# Antibody Fv variants against an archaeal CspA

The target was the cold-shock DNA-binding domain-containing protein (CspA) from Archaea.

Target sequence: MPQGTVKWFNRVKGFGFIEKEDGNDVFVHKSDVSGTIDEGDEVEYELGESPDGRACATNVSKVE

Starting Fv, numbered sequentially along each chain: VH: QVQLVQSGAEVKKPGASVKVSCKAFGYTFTGYEMHWVRQAPGQGLEWVGWIDPADVVTNYAQKFQGRVTMTRDTSISTAYMELSRLRSDDTAVYYCARLNIYWYKLDIWGQGTMVTVSS VL: DIQMTQSPSSVSASVGDRVTIACRASESVRDFVNWYQQRPGKAPQLLIYAASRLQSGVPSRFSGSGSGTDFTLTINSLQPEDFATYYCQQSGADHDTFGGGTKLEIK

Predicted complex (target, then binder):
Amino acid sequence: MPQGTVKWFNRVKGFGFIEKEDGNDVFVHKSDVSGTIDEGDEVEYELGESPDGRACATNVSKVE
Amino acid sequence: QVQLVQSGAEVKKPGASVKVSCKAFGYTFTGYEMHWVRQAPGQGLEWVGWIDPADVVTNYAQKFQGRVTMTRDTSISTAYMELSRLRSDDTAVYYCARLNIYWYKLDIWGQGTMVTVSS
Amino acid sequence: DIQMTQSPSSVSASVGDRVTIACRASESVRDFVNWYQQRPGKAPQLLIYAASRLQSGVPSRFSGSGSGTDFTLTINSLQPEDFATYYCQQSGADHDTFGGGTKLEIK
């Protein structure tokens, strides 16, 4: 599974961005996260798609 | 076609409660937050709060804590906002608006419900 | 709560003019700023989201810019149908807040 770093996360609204290895960001929503994540966490994820076609991270979990 | 249709205008006395409905059409109701925004006559927009229809999680603006209750009925794709202990400065048009959680934007608005509070 | 200070509160302009409306947040909201148009007697309509992204169906004469605390909405080549009130909104904090609005009157 690809790995990235959580760039930013709003815990009240439950969304944020993961910086991928290529330096580009991908959106993440809490409904696709196992457990909790915060800015600076390393995560594993899969690339998926929102209902309206936006690229997003799915199956996201904290590494370690 | 995606739209939100709200209940009709209400006239209330101070101290009463009002419950405004917002029926969703043309999209998966539980996939989007429903926001409520009000506008007093001649004034700007004021955020009241939101409800997630999937799990009934709510978030209310501080000034409405204790007076507002947001609910929904998923079987008829309808969100509700109830405001209690009404006073004259609650006179406003109340809008429901759908939040796109992937862009955090209010992309579809209801037509508004005028609530008038007068003695 | 984050305060959104919008200026000017009103502006008069002629058809064809370029109009710029400013919005300042009391603390950083990154790019989570949306702009809405409200014509008299109508519900608000989304124009710009994520500070600078144009909503589908909105004319390209509308544009947005900014990040952090300072944001602008620009209307190039003002048209008669653009007279309305415009609102900024931050959606990045725990509670959403709107700017006070800018009433645009066409001469």
């Amino acid at each position: 599974m690809p790995q990235g770093t959580v760039k930013w996360f709003n815990r009240v609204k439950g969304f944020g961005f993961i910086e991928k290895e290529d330096g580009n960001d991908v959106f993440v929503h809490k409904s696709d996260v196992s457990g909790t994540i915060d800015e600076g966490d390393e995560v594993e994820y899969e690339l998926g798609e929102s209902p309206d076609g936006r690229a997003c991270a799915t199956n996201v979990s904290k590494v370690e | 076609q995606v739209q939100l249709v709200q209940s009709g205008a209400e006239v209330k006395k101070p101290g009463a409660s009002v419950k405004v409905s917002c029926k969703a059409f043309g999209y998966t109701f539980t996939g989007y937050e429903m926001h409520w925004v009000r506008q007093a006559p001649g004034q700007g927009l004021e955020w009241v709060g939101w409800i997630d229809p999937a799990d009934v999680v709510t978030n209310y603006a501080q000034k409405f804590q204790g007076r507002v209750t947001m609910t929904r009925d998923t079987s008829i794709s309808t969100a509700y906002m109830e405001l209690s202990r009404l006073r004259s400065d609650d006179t406003a048009v109340y809008y429901c608006a759908r939040l796109n959680i992937y862009w955090y934007k209010l992309d579809i608005w209801g037509q508004g419900t005028m609530v008038t509070v007068s003695s | 709560d984050i305060q959104m200070t919008q200026s000017p509160s009103s502006v008069s302009a002629s058809v064809g003019d370029r109009v710029t409306i400013a919005c300042r947040a009391s603390e950083s909201v990154r790019d989570f700023v949306n702009w809405y148009q409200q014509r008299p007697g109508k519900a608000p309509q989304l124009l710009i989201y994520a500070a600078s992204r144009l909503q589908s169906g909105v004319p390209s004469r509308f544009s947005g810019s900014g990040s952090g605390t300072d944001f602008t909405l620009t209307i190039n080549s003002l048209q008669p149908e653009d007279f309305a009130t415009y609102y900024c909104q931050q959606s990045g904090a725990d509670h959403d807040t709107f700017g006070g609005g800018t009433k645009l009157e066409i001469k």

All structures and outcomes here were computed rather than measured, so they are plausible but untested predictions.

## CDR-H3 and nearby VH positions

The first mutant, VH W103L, weakened the modelled interaction relative to the starting design, which remained the reference. In CDR-H3, the tryptophan had rested against target R54, whereas the leucine could not be placed with confidence. A broad indole probably suited the arginine side chain better, though the uncertain placement limited that inference.

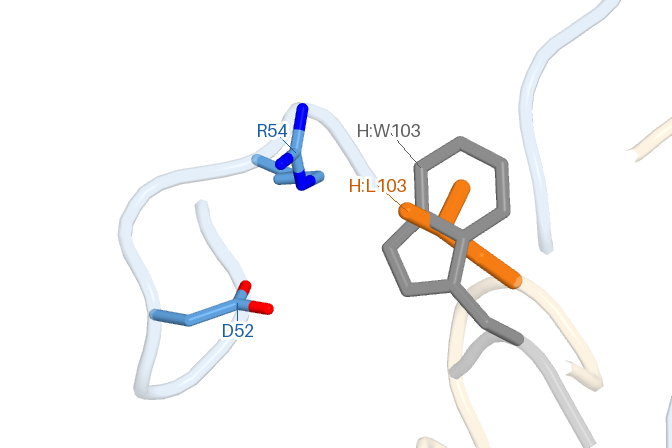
VH W103L is shown near target D52 and R54, with the old side chain in gray, the new one in orange and target residues in blue. Only one of the repeated predictions is pictured each time, with dashes for its possible hydrogen bonds; only those that persist from model to model count as bonds in the text.

Combining VH N59T, Y102F and Y104V left the modelled interaction about the same. In CDR-H2, VH T59 settled against target V12, which the asparagine had only grazed. VH F102 kept the tyrosine's contacts with target F27, S50, P51 and R54, while VH V104 held target F15 but let go of K13. Elsewhere, VH W50 reached target V12 and K13, and VH D52 formed a salt bridge to target K30. Gains and losses may have cancelled, and none of the swaps was kept.

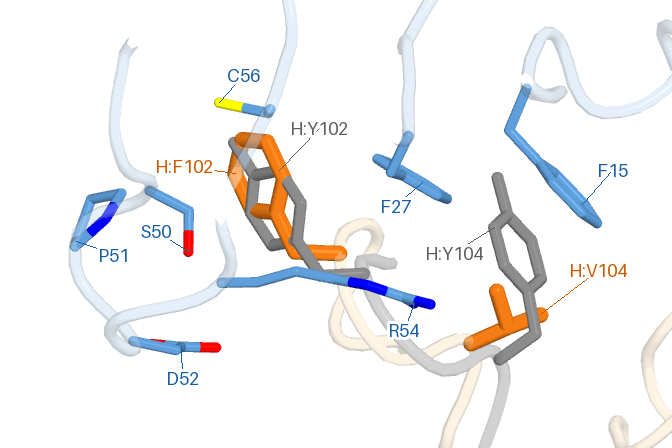
VH Y102F and Y104V are shown with target F15, F27, S50, P51, D52, R54 and C56.

VH N100D was neither favored nor disfavored by the calculation. The CDR-H3 asparagine had hydrogen-bonded to target D52, and the aspartate instead put a negative charge beside that acidic residue. The contacts did not explain why this cost nothing apparent. The reference stayed as it was.

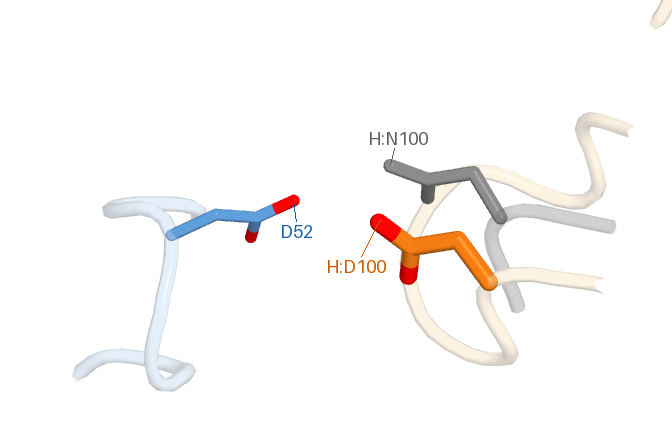
VH N100D is shown beside target D52.

With VH Y104Q, the modelled interaction became far stronger, and this mutant became the reference. The tyrosine had lain against target K13 and F15 and hydrogen-bonded to the K13 backbone. Glutamine retained only the F15 contact, so added contacts could not account for the gain. A slimmer, flexible, polar side chain may simply have been easier to accommodate here.

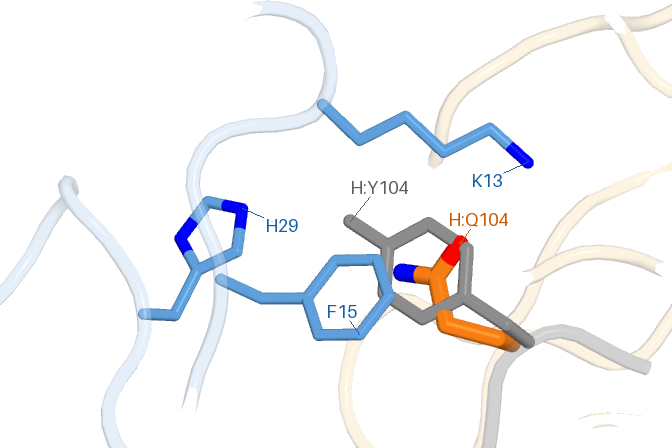
VH Y104Q is shown with target K13, F15 and H29.

## CDR-L3 and CDR-H3 at the target's aromatic strands

The calculation favored VL G92F, which was carried forward. This CDR-L3 position kept its backbone hydrogen bond to target N10 and now laid a ring against target W8, plausibly covering nonpolar surface that glycine could not. Other contacts appeared too: VH W50 met target V12, VH Y102 hydrogen-bonded to target D32, and VL D94 hydrogen-bonded to target N10.

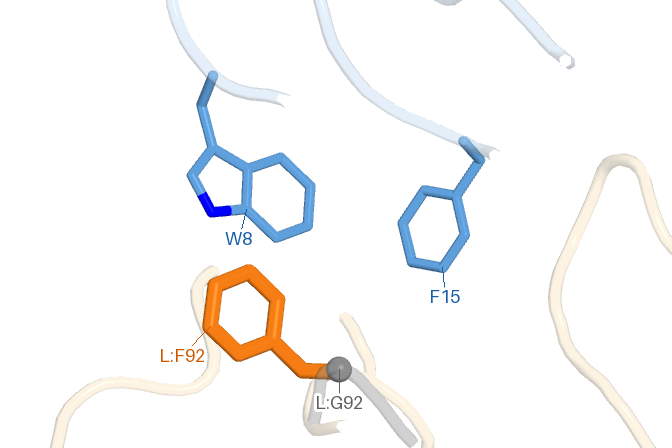
VL G92F is shown with target W8 and F15.

VH Q104F made the modelled interaction weaker and was dropped. The phenylalanine touched target K13 and F27 as well as the glutamine's partner, F15. However, VH W50 left target V12, and hydrogen bonds disappeared between VH Y102 and target D32 and between VH W103 and target D52. Fitting a ring here seemed to come at the expense of the surrounding interface.

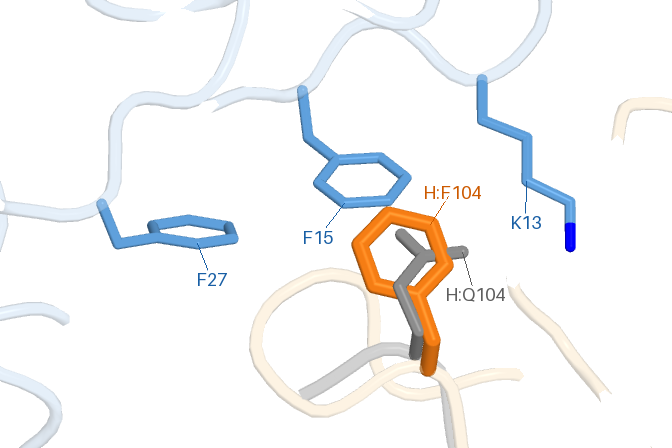
VH Q104F is shown with target K13, F15 and F27.

VH Q104I was also disfavored, so glutamine stayed. Both side chains leaned on target F15, and the contacts offered no explanation for the difference. Together with the aromatic variants, this suggested that glutamine's polarity or unbranched shape mattered more than hydrophobic bulk.

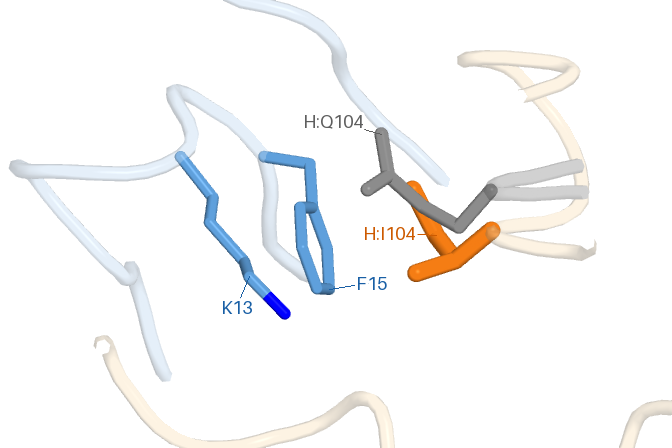
VH Q104I is shown with target K13 and F15.

## The VH loops around target H29 and D52

VH N100D, made this time in the reference carrying VH Q104 and VL F92, strengthened the modelled interaction and was kept. Again, a hydrogen bond to target D52 gave way to an apparently repulsive pairing of like charges. Now, though, VH W103 traded its hydrogen bond to the target D52 side chain for one to the backbone and nestled against that residue, while VH Y102 reached target C56. The benefit probably came from a reseating of the loop that depended on the intervening swaps.

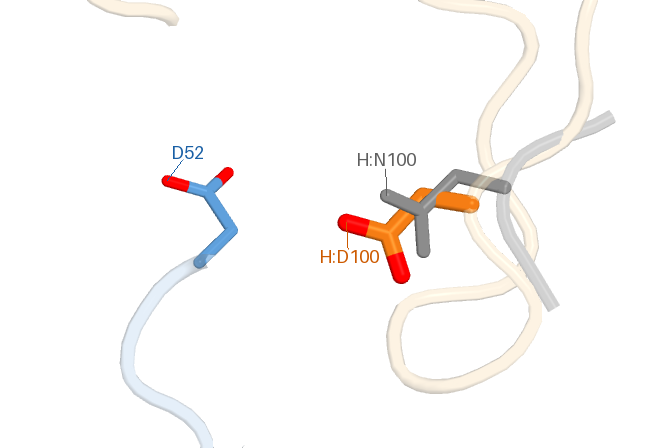
VH N100D is shown next to target D52.

The mutant with VH D52L, VH I101R and VL D94E was strongly disfavored and set aside. In CDR-H2, VH L52 lost the aspartate's faint contact with target K30. VH R101 stayed against target H29 and added a hydrogen bond to S31, and VL E94 remained on target V12. Target K13 gained a hydrogen bond from VH Q104 but lost one to the VL A93 backbone. These modest changes did not explain so large a decline, and no single swap could be blamed.

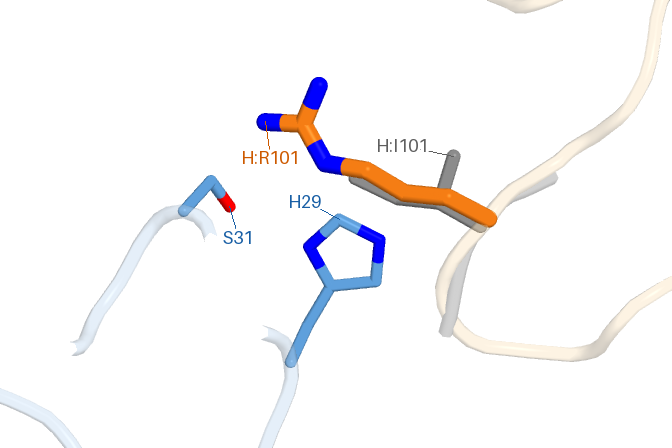
VH I101R is shown with target H29 and S31.

After VH D100G, the modelled interaction was weaker, and the reference kept its aspartate. Glycine removed the like charge beside target D52 but made no lasting contact of its own, and the salt bridge from VH K105 to target D52 vanished. New contacts from VH N59 to target V12 and VH Q104 to target K13 did not compensate. Glycine's flexibility may have loosened the loop shape that positioned VH K105.

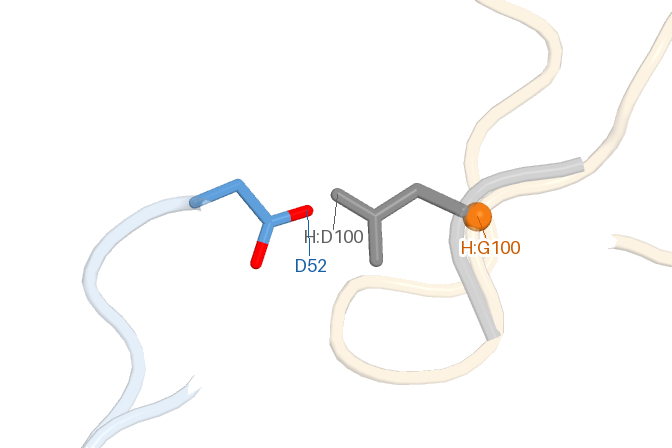
VH D100G is shown with target D52.

VH Y102F on its own made the modelled interaction far weaker and was not kept. The ring still met target F27, S50 and P51, and the backbone still bonded to target R54. Without the hydroxyl, however, the hydrogen bond to target D32 was gone, along with packing against H29, R54 and C56. VH W103 also lost its bond to the target D52 backbone. The hydroxyl likely anchored the ring, which would fit the earlier neutral mutant containing this swap: its reference had no bond to target D32 to lose.

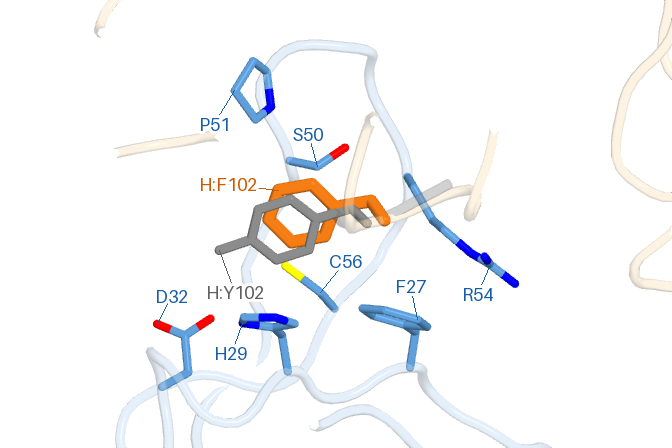
VH Y102F is shown with target F27, H29, D32, S50, P51, R54 and C56.

Together, VH G31D, D52W and I101V were favored by the calculation, and all three entered the reference. VH W52 lay against target H29 and K30, where the aspartate had only brushed K30. VH V101 preserved the contact with target H29, and VH position 31 in CDR-H1 had no stable partner before or after. The tryptophan's broader surface was a plausible contributor, but no mutant isolated it.

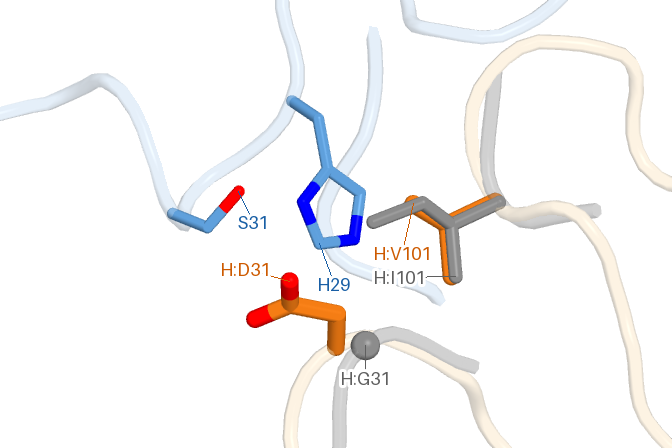
VH I101V and G31D are shown with target H29 and S31.

## VH and VL around target K13 and the aromatic face

VH Y102L with VL Y49D and D96L greatly weakened the modelled interaction, leaving the reference unchanged. VH L102 kept target F27, S50 and the backbone bond to R54, but lost H29, D32, P51 and C56. In the framework, VL D49 gave up the tyrosine's marginal contact with target D52. In CDR-L3, VL L96 only skimmed target K13, where the aspartate had formed a salt bridge. VH E33 paired with that lysine instead, but hydrogen bonds were lost from the VL S91 backbone to target K13 and from VH W103 to the target D52 backbone. Either leucine could have been costly by removing a polar anchor, though the three swaps could not be separated.

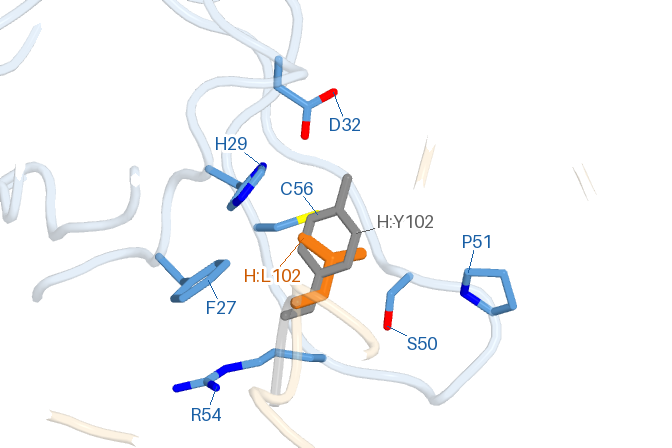
VH Y102L is shown with target F27, H29, D32, S50, P51, R54 and C56.

The combination of VH W52D, VH Q104F and VL D94T was heavily disfavored and discarded. VH D52 formed a salt bridge to target K30 in place of the tryptophan's packing against H29 and K30. VH F104 again spread from target F15 to K13 and F27, and VL T94 stayed on target V12 without the hydrogen bond to N10. VH Q104F had been disfavored alone and probably contributed, while the shares of the other swaps were unknown.

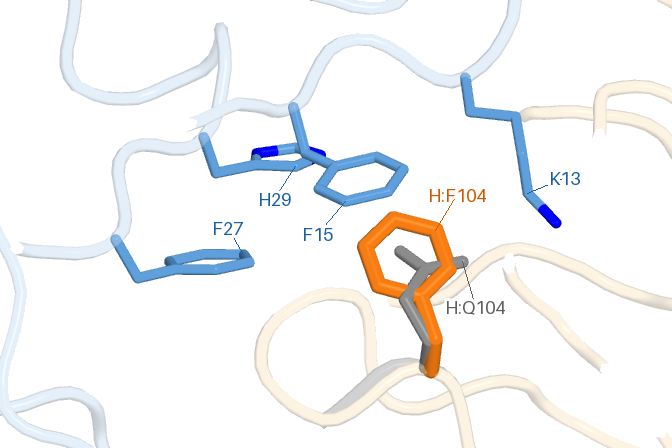
VH Q104F is shown with target K13, F15, F27 and H29.

VL F92L left the modelled interaction essentially unchanged, and phenylalanine was retained. Leucine kept the contact with target W8, added F15, and made the backbone hydrogen bond to target N10 that VL F92 lacked in this reference. The position appeared to need a sizeable hydrophobic group, whether aromatic or not.

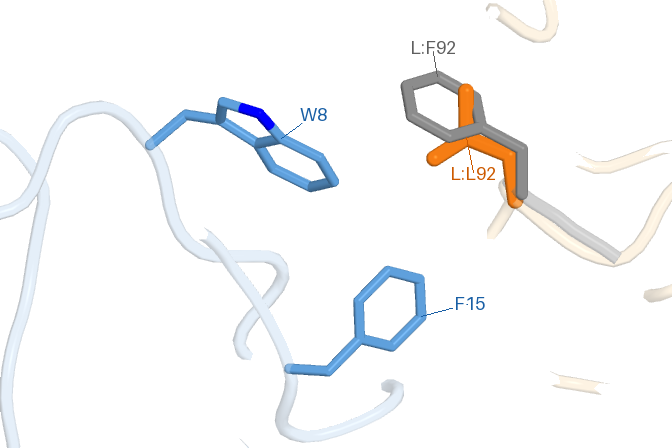
VL F92L is shown with target W8 and F15.

VH E33L produced a far weaker modelled interaction and was rejected. The CDR-H1 glutamate had only a glancing contact with target K13, and leucine had no persistent contact at all. VH W52 also slipped off target K30. The decline was larger than these contacts suggested. The glutamate may have offered longer-range attraction to target K13 or helped to position VH W52.

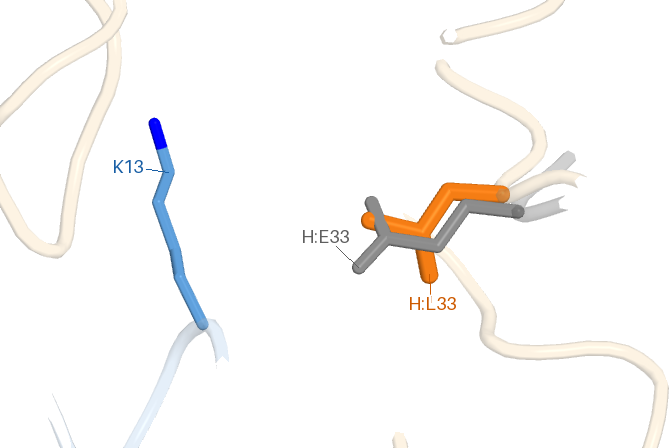
VH E33L is shown with target K13.

## The whole interface

The best design overall carried VH G31D, D52W, N100D, I101V and Y104Q with VL G92F. Its modelled interaction was far stronger than that of the start, and its interface was predicted with confidence.

Final Fv: VH: QVQLVQSGAEVKKPGASVKVSCKAFGYTFTDYEMHWVRQAPGQGLEWVGWIWPADVVTNYAQKFQGRVTMTRDTSISTAYMELSRLRSDDTAVYYCARLDVYWQKLDIWGQGTMVTVSS VL: DIQMTQSPSSVSASVGDRVTIACRASESVRDFVNWYQQRPGKAPQLLIYAASRLQSGVPSRFSGSGSGTDFTLTINSLQPEDFATYYCQQSFADHDTFGGGTKLEIK

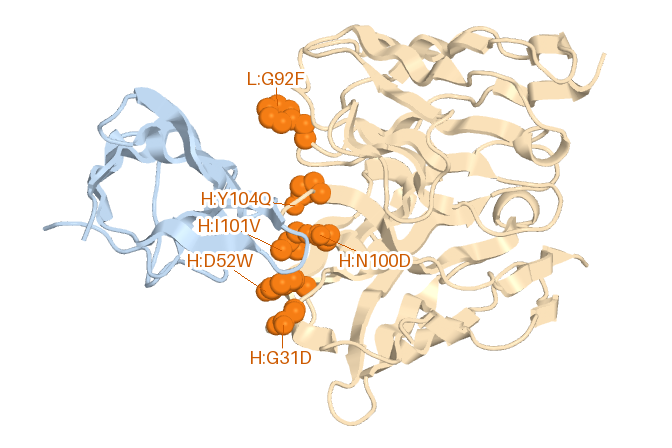
The whole final complex is shown with the target in pale blue, the binder in pale orange and the side chains that differ from the start as orange spheres.

The predictions favored an interface centred on CDR-H3. Tyrosine suited VH 102, with its ring among target F27, H29, S50, P51 and C56 and a hydrogen bond to target D32. Tryptophan suited VH 103, against target D52 and R54, with VH K105 supplying a salt bridge to target D52. Glutamine was preferred at VH 104 over target F15, and aspartate at VH 100 once VH Q104 and VL F92 were present.

Around this core, the calculation favored phenylalanine or leucine at VL 92 against target W8. It also favored acidic residues near target K13, at VH 33 and, less certainly, VL 96. Tryptophan at VH 52 and a small branched side chain at VH 101 covered target H29, and aspartate at VL 94 met target N10 and V12, although these positions were varied only in combined swaps.

The predictions argued against removing the VH Y102 hydroxyl, placing leucine at VH 33 or 103, placing glycine at VH 100, or filling VH 104 with an aromatic ring or isoleucine, even where a ring touched more of the target.